# Reading an interface: variants of a minibinder against an MXAN-0049 immunity protein

The target was an immunity MXAN-0049 protein domain-containing protein from Cystobacterineae.

Target sequence: MDEQGKELDPWQFKDGKSLELGCVPRFPLDAPGRPLDYCWAAFSIPVVHERVVQLFERLDVQEVQFLPVRVEGHDSPYFILNALRFIRCIDDARCRRVAYWTPEDEQPEKVGEYRVVSGLRIDPGKVGGAHIFRPWGWPVALIVSGDLKQAMEAEGITGTRFVEV

Starting minibinder, 78 residues: FFGFNKRFVITSPDELRVPINVTPAQLDELLAEINVMIEAEGKEIDKDEFFEKYEDEIKEAAKKGELFEKVRELLERQ

Backbone model:
């Protein structure tokens, strides 16, 4: 929600486009406690503590944008992590199951993209040295390198889970 | 060094509670995100079957900003 309590479009953060927000979004916290260093908001929008931003800056991680936000009840700075790079890397034959959008699904803008990906696997030959990106056609997934995973774990970043692909 | 460049889907078990309205097109995207979360927990579902059983509860939880809590509850009903 923005400063006036108006809702933001949560999908804009999965388009791989650099954004300029006209406000600092606010995220309410209904339960006691503090958010972790890495958490989700509003349909898996990554929201990260500045510790994550500082780590990414030290590692010179490319193709990511951090957009300031406020988490109500907390003084620490949090940021939306907006991943800017998409890579066509899904290895259909190695996934447990894939399904594509078809014209019969009546969503013509999605035809050719993935409707289902179970047991996601990628072709490592297509990702090069990229440290953070979304797979083209399946933007709900956010993928990181093993180096970035190890650095986040060594820094003690809380709130992350990793699944090898 | 083929294993040197391993890659990982990153997720979080924690959700900031943000109420949202979900259109029918956005509901499918929501279920895809739930599937990514579920697989990160070592579980699997059929997205279409899960949606058919629980669509109304999922939509209601999303409006309240309680999506992750509801998904965990629904997985335990299985």
């Amino acid at each position: 929600m923005d400063e006036q309590g108006k809702e933001l479009d949560p999908w804009q953060f999965k388009d791989g486009k650099s954004l300029e927000l006209g406000c600092v979004p606010r995220f309410p916290l209904d339960a006691p406690g503090r958010p972790l260093d890495y958490c989700w908001a509003a349909f898996s929008i990554p929201v990260v503590h500045e510790r994550v931003v500082q780590l990414f800056e030290r590692l010179d991680v490319q193709e990511v944008q951090f957009l300031p936000v406020r988490v109500e009840g907390h003084d620490s700075p949090y940021f939306i992590l907006n991943a800017l790079r998409f890579i066509r890397c899904i290895d259909d034959a190695r996934c447990r199951r894939v399904a594509y959008w078809t014209p019969e699904d009546e969503q013509p803008e999605k035809v050719g993209e993935y409707r289902v990906v179970s047991g996601l696997r990628i072709d490592p030959g297509k990702v090069g040295g990229a440290h953070i990106f979304r797979p083209w056609g399946w933007p709900v997934a956010l993928i990181v390198s093993g180096d970035l995973k190890q650095a986040m774990e060594a820094e003690g970043i809380t709130g992350t889970r990793f699944v090898e692909v | 060094f083929f294993g040197f460049n391993k890659r990982f889907v990153i997720t979080s078990p924690d959700e900031l509670r943000v109420p949202i309205n979900v259109t029918p097109a956005q509901l499918d995207e929501l279920l895809a995100e739930i599937n990514v979360m579920i697989e990160a927990e070592g579980k699997e579902i059929d997205k279409d079957e899960f949606f058919e059983k629980y669509e109304d509860e999922i939509k209601e939880a999303a409006k309240k900003g309680e999506l992750f809590e509801k998904v965990r509850e629904l997985l335990e009903r299985q």

In the starting model, binder residues 7–11 formed a strand that paired with target strands around L142–V144 and R161–V163. The following loop ran past target W40–F43. Binder helix 1 lay across target W11, F43, W138 and V140, while helix 2 reached target R115 and helix 3 met target W40.

All structures and binding effects described here were computed, not measured. Each variant was built from, and compared with, the best design so far, called the reference. Replacements always refer to the binder.

## 1. R7T/V22M

Binder R7, in the strand, lay against target I122, V127, F133, I143 and S145 and hydrogen-bonded to the backbone of G128 and A130. Binder loop residue V22 grazed target F43.

Predicted binding was weaker. The variant could not be placed reliably on the target. Threonine is probably too short to reproduce arginine's contacts, though V22M may also have contributed.

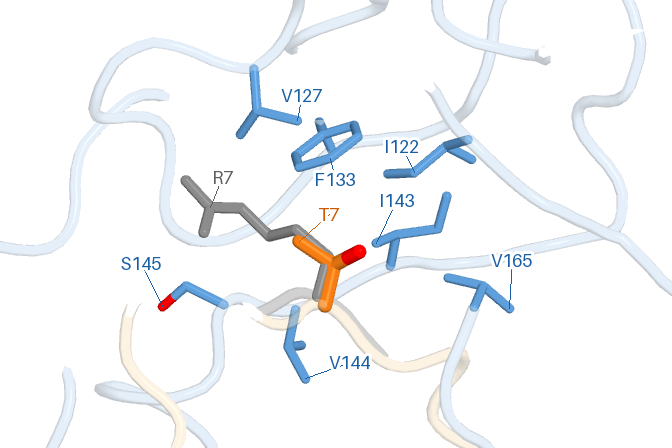
R7T near target I122, V127, F133 and I143, with the old side chain gray, the new one orange and target residues blue. Here and below, any dashes link polar atoms that lie close in one sampled model; the text goes by what most predictions agree on, which may be fewer bonds.

## 2. I10R

The binder strand's I10 nestled among target Y38, L142, V144, M152, T160 and F162.

Arginine made predicted binding far weaker, and no dependable complex emerged. The likely cause was a long, charged side chain forced into a largely hydrophobic pocket.

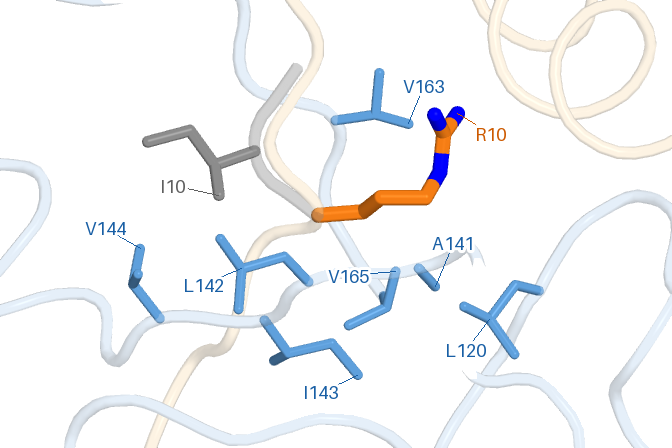
I10R beside target L142, I143 and V144.

## 3. E39Y/E44W/A62Y

E39 in binder helix 1 touched target S118 and hydrogen-bonded to the G119 backbone. In the next loop, E44 formed a salt bridge with target R96, while A62 in helix 2 had no lasting target contact.

This variant was predicted to bind far more weakly, with its position unresolved. Trading polar interactions for bulky rings may have hurt, but no replacement was tested alone.

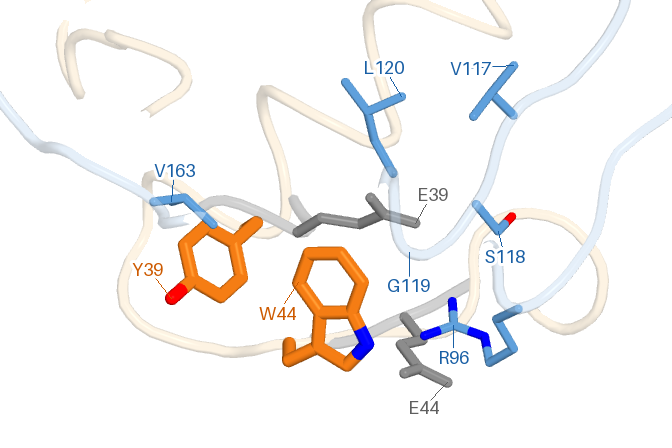
E39Y/E44W near target R96, S118 and G119.

## 4. A40S

A40, in binder helix 1, only brushed target V163.

Predicted binding became stronger, and A40S entered the reference. The serine rested against target R161. Elsewhere, binder N21 gained a hydrogen bond to target E7 and binder E39 a salt bridge to target R96, while binder I34 took over from I20 against target F43. A small polar side chain plausibly suited the neighbouring arginine and let the helix settle differently.

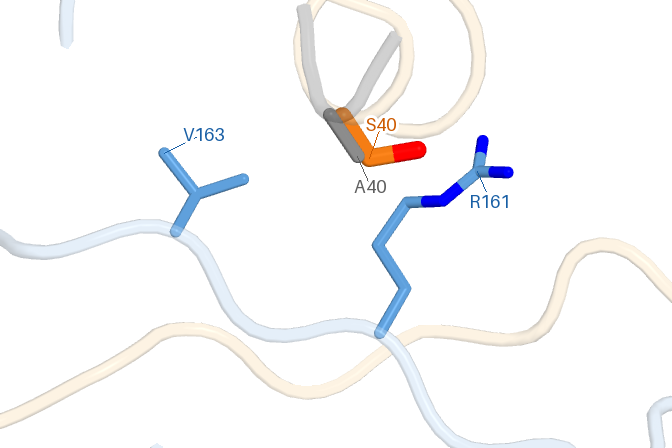
A40S with target R161 and V163.

## 5. F68R

F68 in binder helix 3 leaned on target W40 and F43.

The replacement gave weaker predicted binding. Arginine kept both contacts and added a hydrogen bond to the target F43 backbone, but binder M37 lost touch with target W40. Burying a charge in this aromatic patch may have cost more than the bond returned.

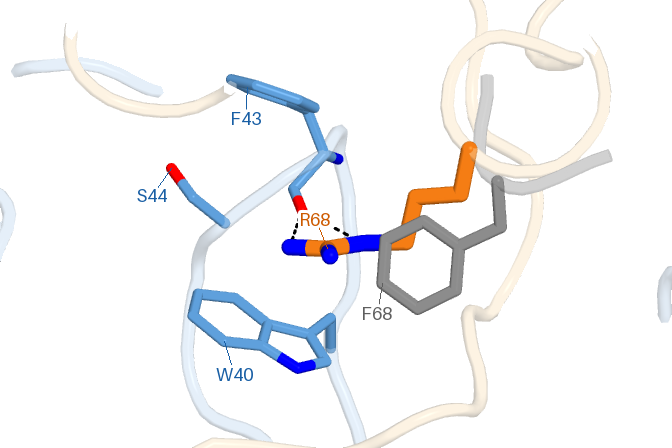
F68R beside target W40, F43 and S44.

## 6. Q26M/A32E/E41Y

All three positions lay in binder helix 1. Q26 hydrogen-bonded to target W11, A32 sat against target W138 and V140, and E41 formed a salt bridge with target R161.

Modelled binding was far weaker, and the binder's placement was uncertain. Glutamate may have fitted poorly into alanine's snug, nonpolar site, although its effect cannot be separated from the others.

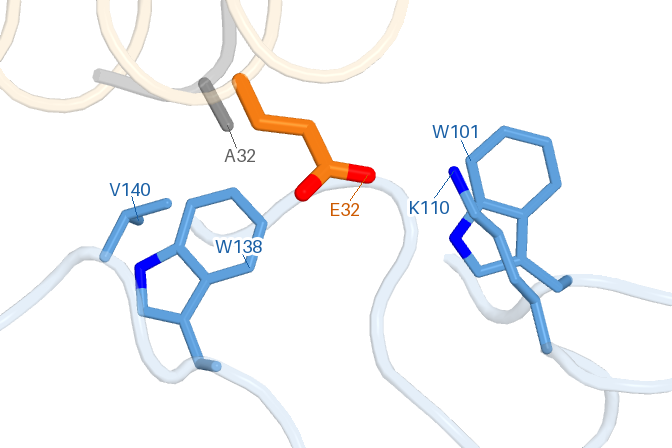
A32E near target W101, W138 and V140.

## 7. D14L/Q26F/N35Y

Binder loop residue D14 touched target L36 and formed a salt bridge with R34. In binder helix 1, Q26 hydrogen-bonded to target W11, and N35 to the target V117 backbone.

Together, the replacements weakened predicted binding. L14 still met target L36, F26 contacted target P10, W11 and F43, and Y35 reached target V116 and W138. The added packing apparently did not repay the lost polar interactions.

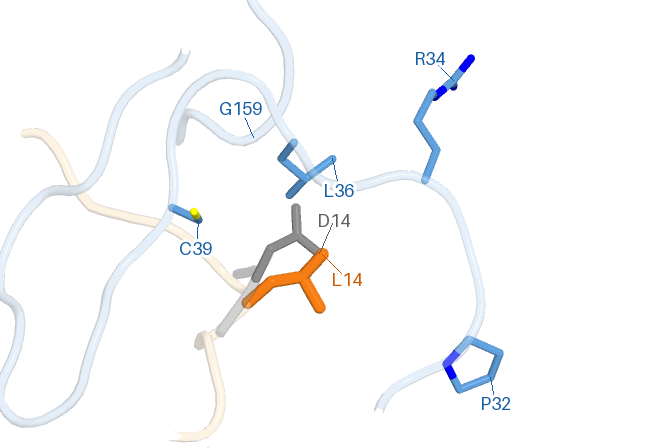
D14L with target R34, L36 and C39.

## 8. F2E/F8M

F2, near the binder's N-terminus, skimmed target Q150. F8, in the binder strand, pressed against target G146, K149 and F162–E164.

The pair left predicted binding far weaker. E2 made no persistent contact, while M8 kept the strand pairing and most neighbours but lost target G146. Flexible methionine may fill this site less well than a flat ring, though F2E could share responsibility.

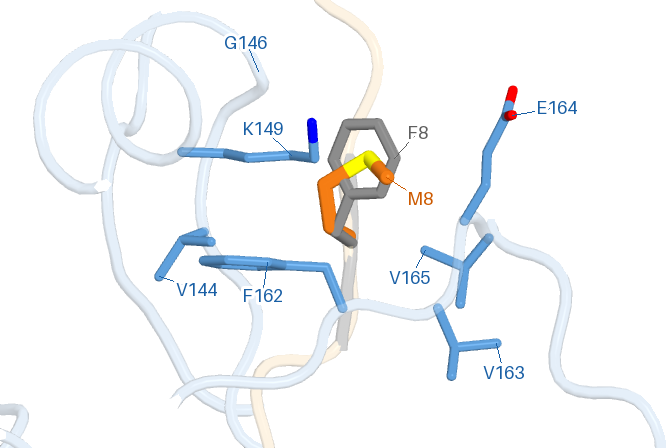
F8M among target G146, K149, F162 and E164.

## 9. Q26Y

In the reference, Q26 of binder helix 1 both rested on target W11 and hydrogen-bonded to it.

With tyrosine, predicted binding was weaker. The ring still touched target W11 but hydrogen-bonded to D9 instead, suggesting that glutamine's polar geometry suited the site better.

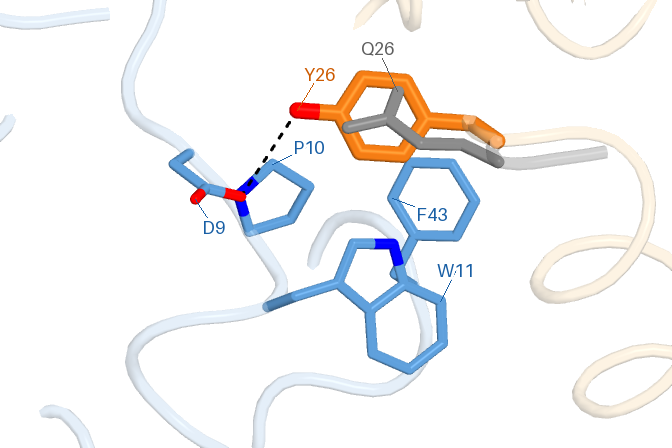
Q26Y near target D9, P10 and W11.

## 10. Q26L

Leucine replaced the same glutamine, the hydrogen-bonding partner of target W11.

Predicted binding was again weaker. L26 contacted target F43 instead of W11, and binder E33 lost its salt bridge to target K14. As with tyrosine, giving up the bond to W11 was a plausible cost.

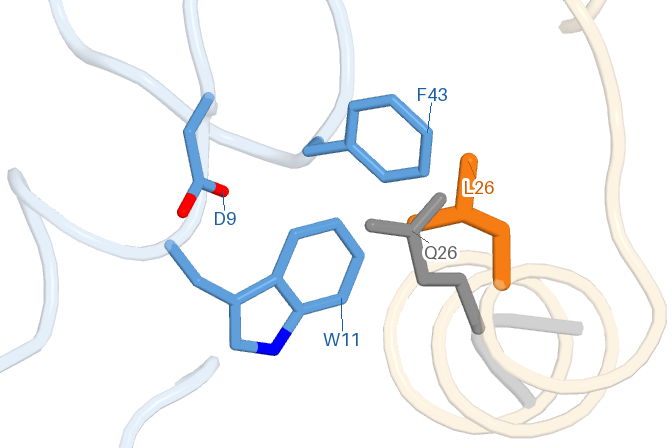
Q26L near target W11 and F43.

## 11. E15I/D28T

Binder loop residue E15 made only glancing contact with target A31, P32, W40 and F43. D28 in helix 1 lay against target W101.

Binding was predicted to be far weaker. I15 settled against target W40 and T28 stayed on W101, while binder L16, I34 and M37 lost contact with target A41, F43 and W40, respectively. Nearby packing may have been disturbed, but the contacts do not clearly explain so large an effect.

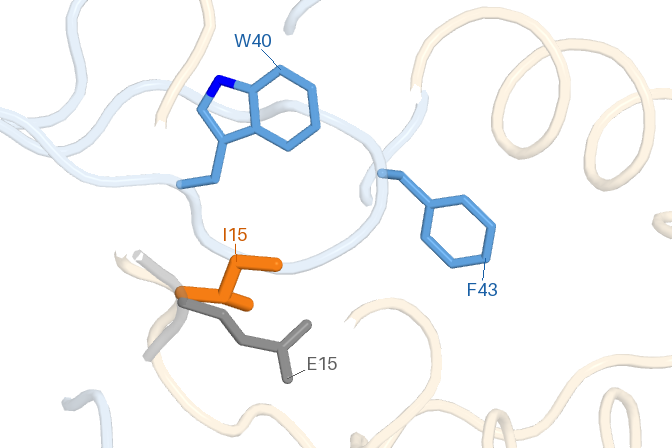
E15I beside target W40 and F43.

## 12. F1G/F4M/L16I

The binder's N-terminal F1 and F4 had no stable target contacts. Loop residue L16 sat among target F27, C39, A41, V47 and V71, its backbone bonded to that of W40.

This combination strengthened predicted binding and became the reference. G1 remained free, M4 grazed target D147, and I16 kept leucine's contacts except target V47. The contacts offer no clear explanation, and no single replacement can take the credit.

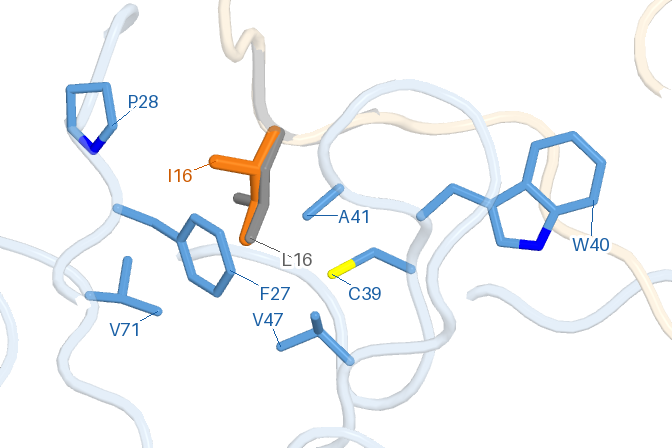
L16I among target F27, C39, A41, V47 and V71.

## 13. E33V/V36M/K47Y

In binder helix 1, E33 formed a salt bridge with target K14 and a hydrogen bond with S44, while V36 lightly touched target W138 and V140. K47 in helix 2 hydrogen-bonded to the target R115 backbone.

Weaker predicted binding followed. V33 retained only target F43, M36 lay against target V140 and A141, and Y47 scarcely reached target S118. The lost polar bonds probably outweighed methionine's extra packing.

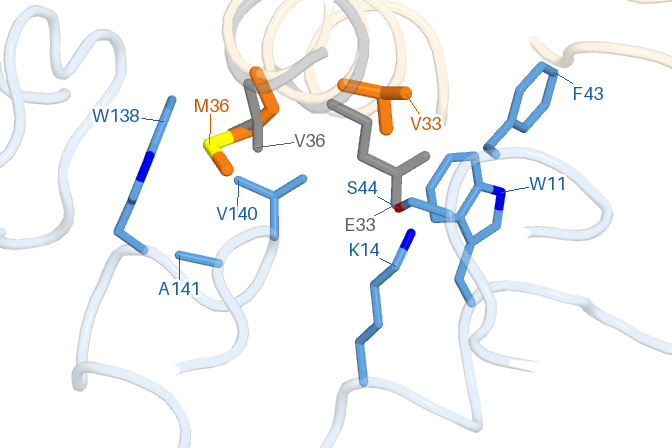
E33V/V36M near target K14, F43, S44 and V140.

## 14. M37F/F68S

M37 in binder helix 1 and F68 in helix 3 both contacted target W40 and F43.

Predicted binding was stronger, so both replacements joined the reference. F37 met both target rings, S68 barely reached F43, and binder E15 gained packing and a hydrogen bond to that residue's backbone. The new ring may have taken over the old one's role, with small, neutral serine making room where arginine had added bulk and charge. Neither replacement was tried alone.

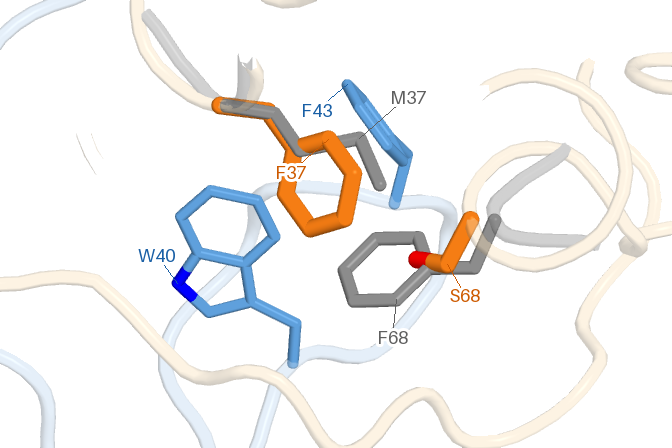
M37F/F68S with target W40 and F43.

## 15. E41Y

E41 in binder helix 1 formed a salt bridge with target R161.

Predicted binding was essentially unchanged, and the reference kept E41. Tyrosine lay against target R161, perhaps compensating for the salt bridge. This hints that E41Y was not the main problem in variant 6, although the background differed.

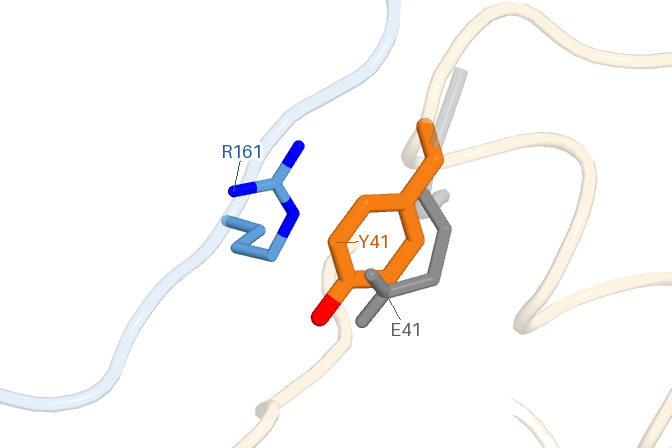
E41Y beside target R161.

## 16. D14I

In this reference, binder loop residue D14 touched target L36 and shared a backbone hydrogen bond with W40.

Isoleucine weakened predicted binding. It preserved those contacts and added target C39, so the contacts alone do not explain the result. Both variants with a hydrophobic residue here fared worse, suggesting that aspartate suits the loop's shape or exposure.

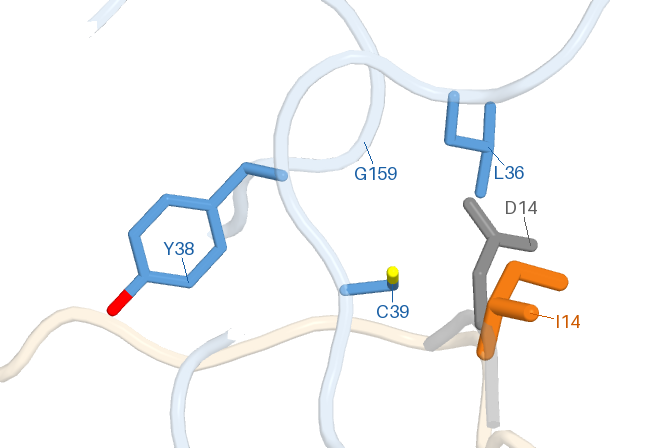
D14I near target L36, Y38 and C39.

## The resulting design

The best design was variant 14, carrying F1G/F4M/L16I/M37F/A40S/F68S. Its predicted binding was far stronger than the starting design's, and its interface was modelled with confidence.

Final sequence: GFGMNKRFVITSPDEIRVPINVTPAQLDELLAEINVFIESEGKEIDKDEFFEKYEDEIKEAAKKGELSEKVRELLERQ

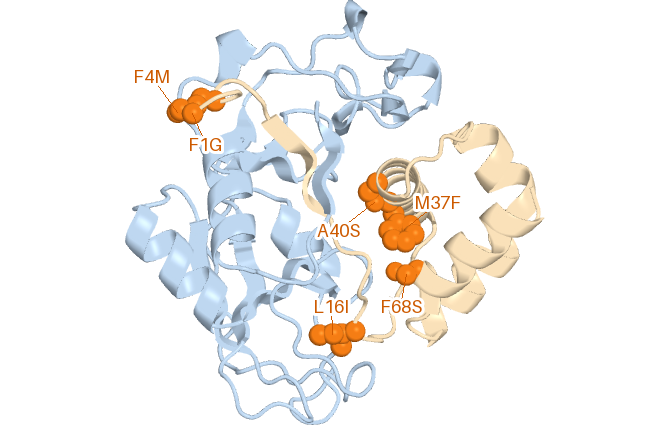
The final complex, with the target pale blue, the binder pale orange and side chains that differ from the start as orange spheres.

## What this target wants from a binder

The predictions favor a paired binder strand with long R7, aromatic F8 and hydrophobic I10, of which only I10 was tested alone. They also favor an aliphatic residue at binder position 16, serine at 40 beside target R161, and an aromatic ring against target W40 and F43, best supplied here by F37 together with S68.

Around that core, the predictions favor keeping the binder's polar residues: D14 and Q26 most directly and, judging from combined replacements, E33 facing target K14 and E44 facing target R96. Position 41 accepted glutamate or tyrosine. They argue against arginine at 10 or 68, possibly against a charge at 32, and generally against exchanging polar bonds for hydrophobic bulk.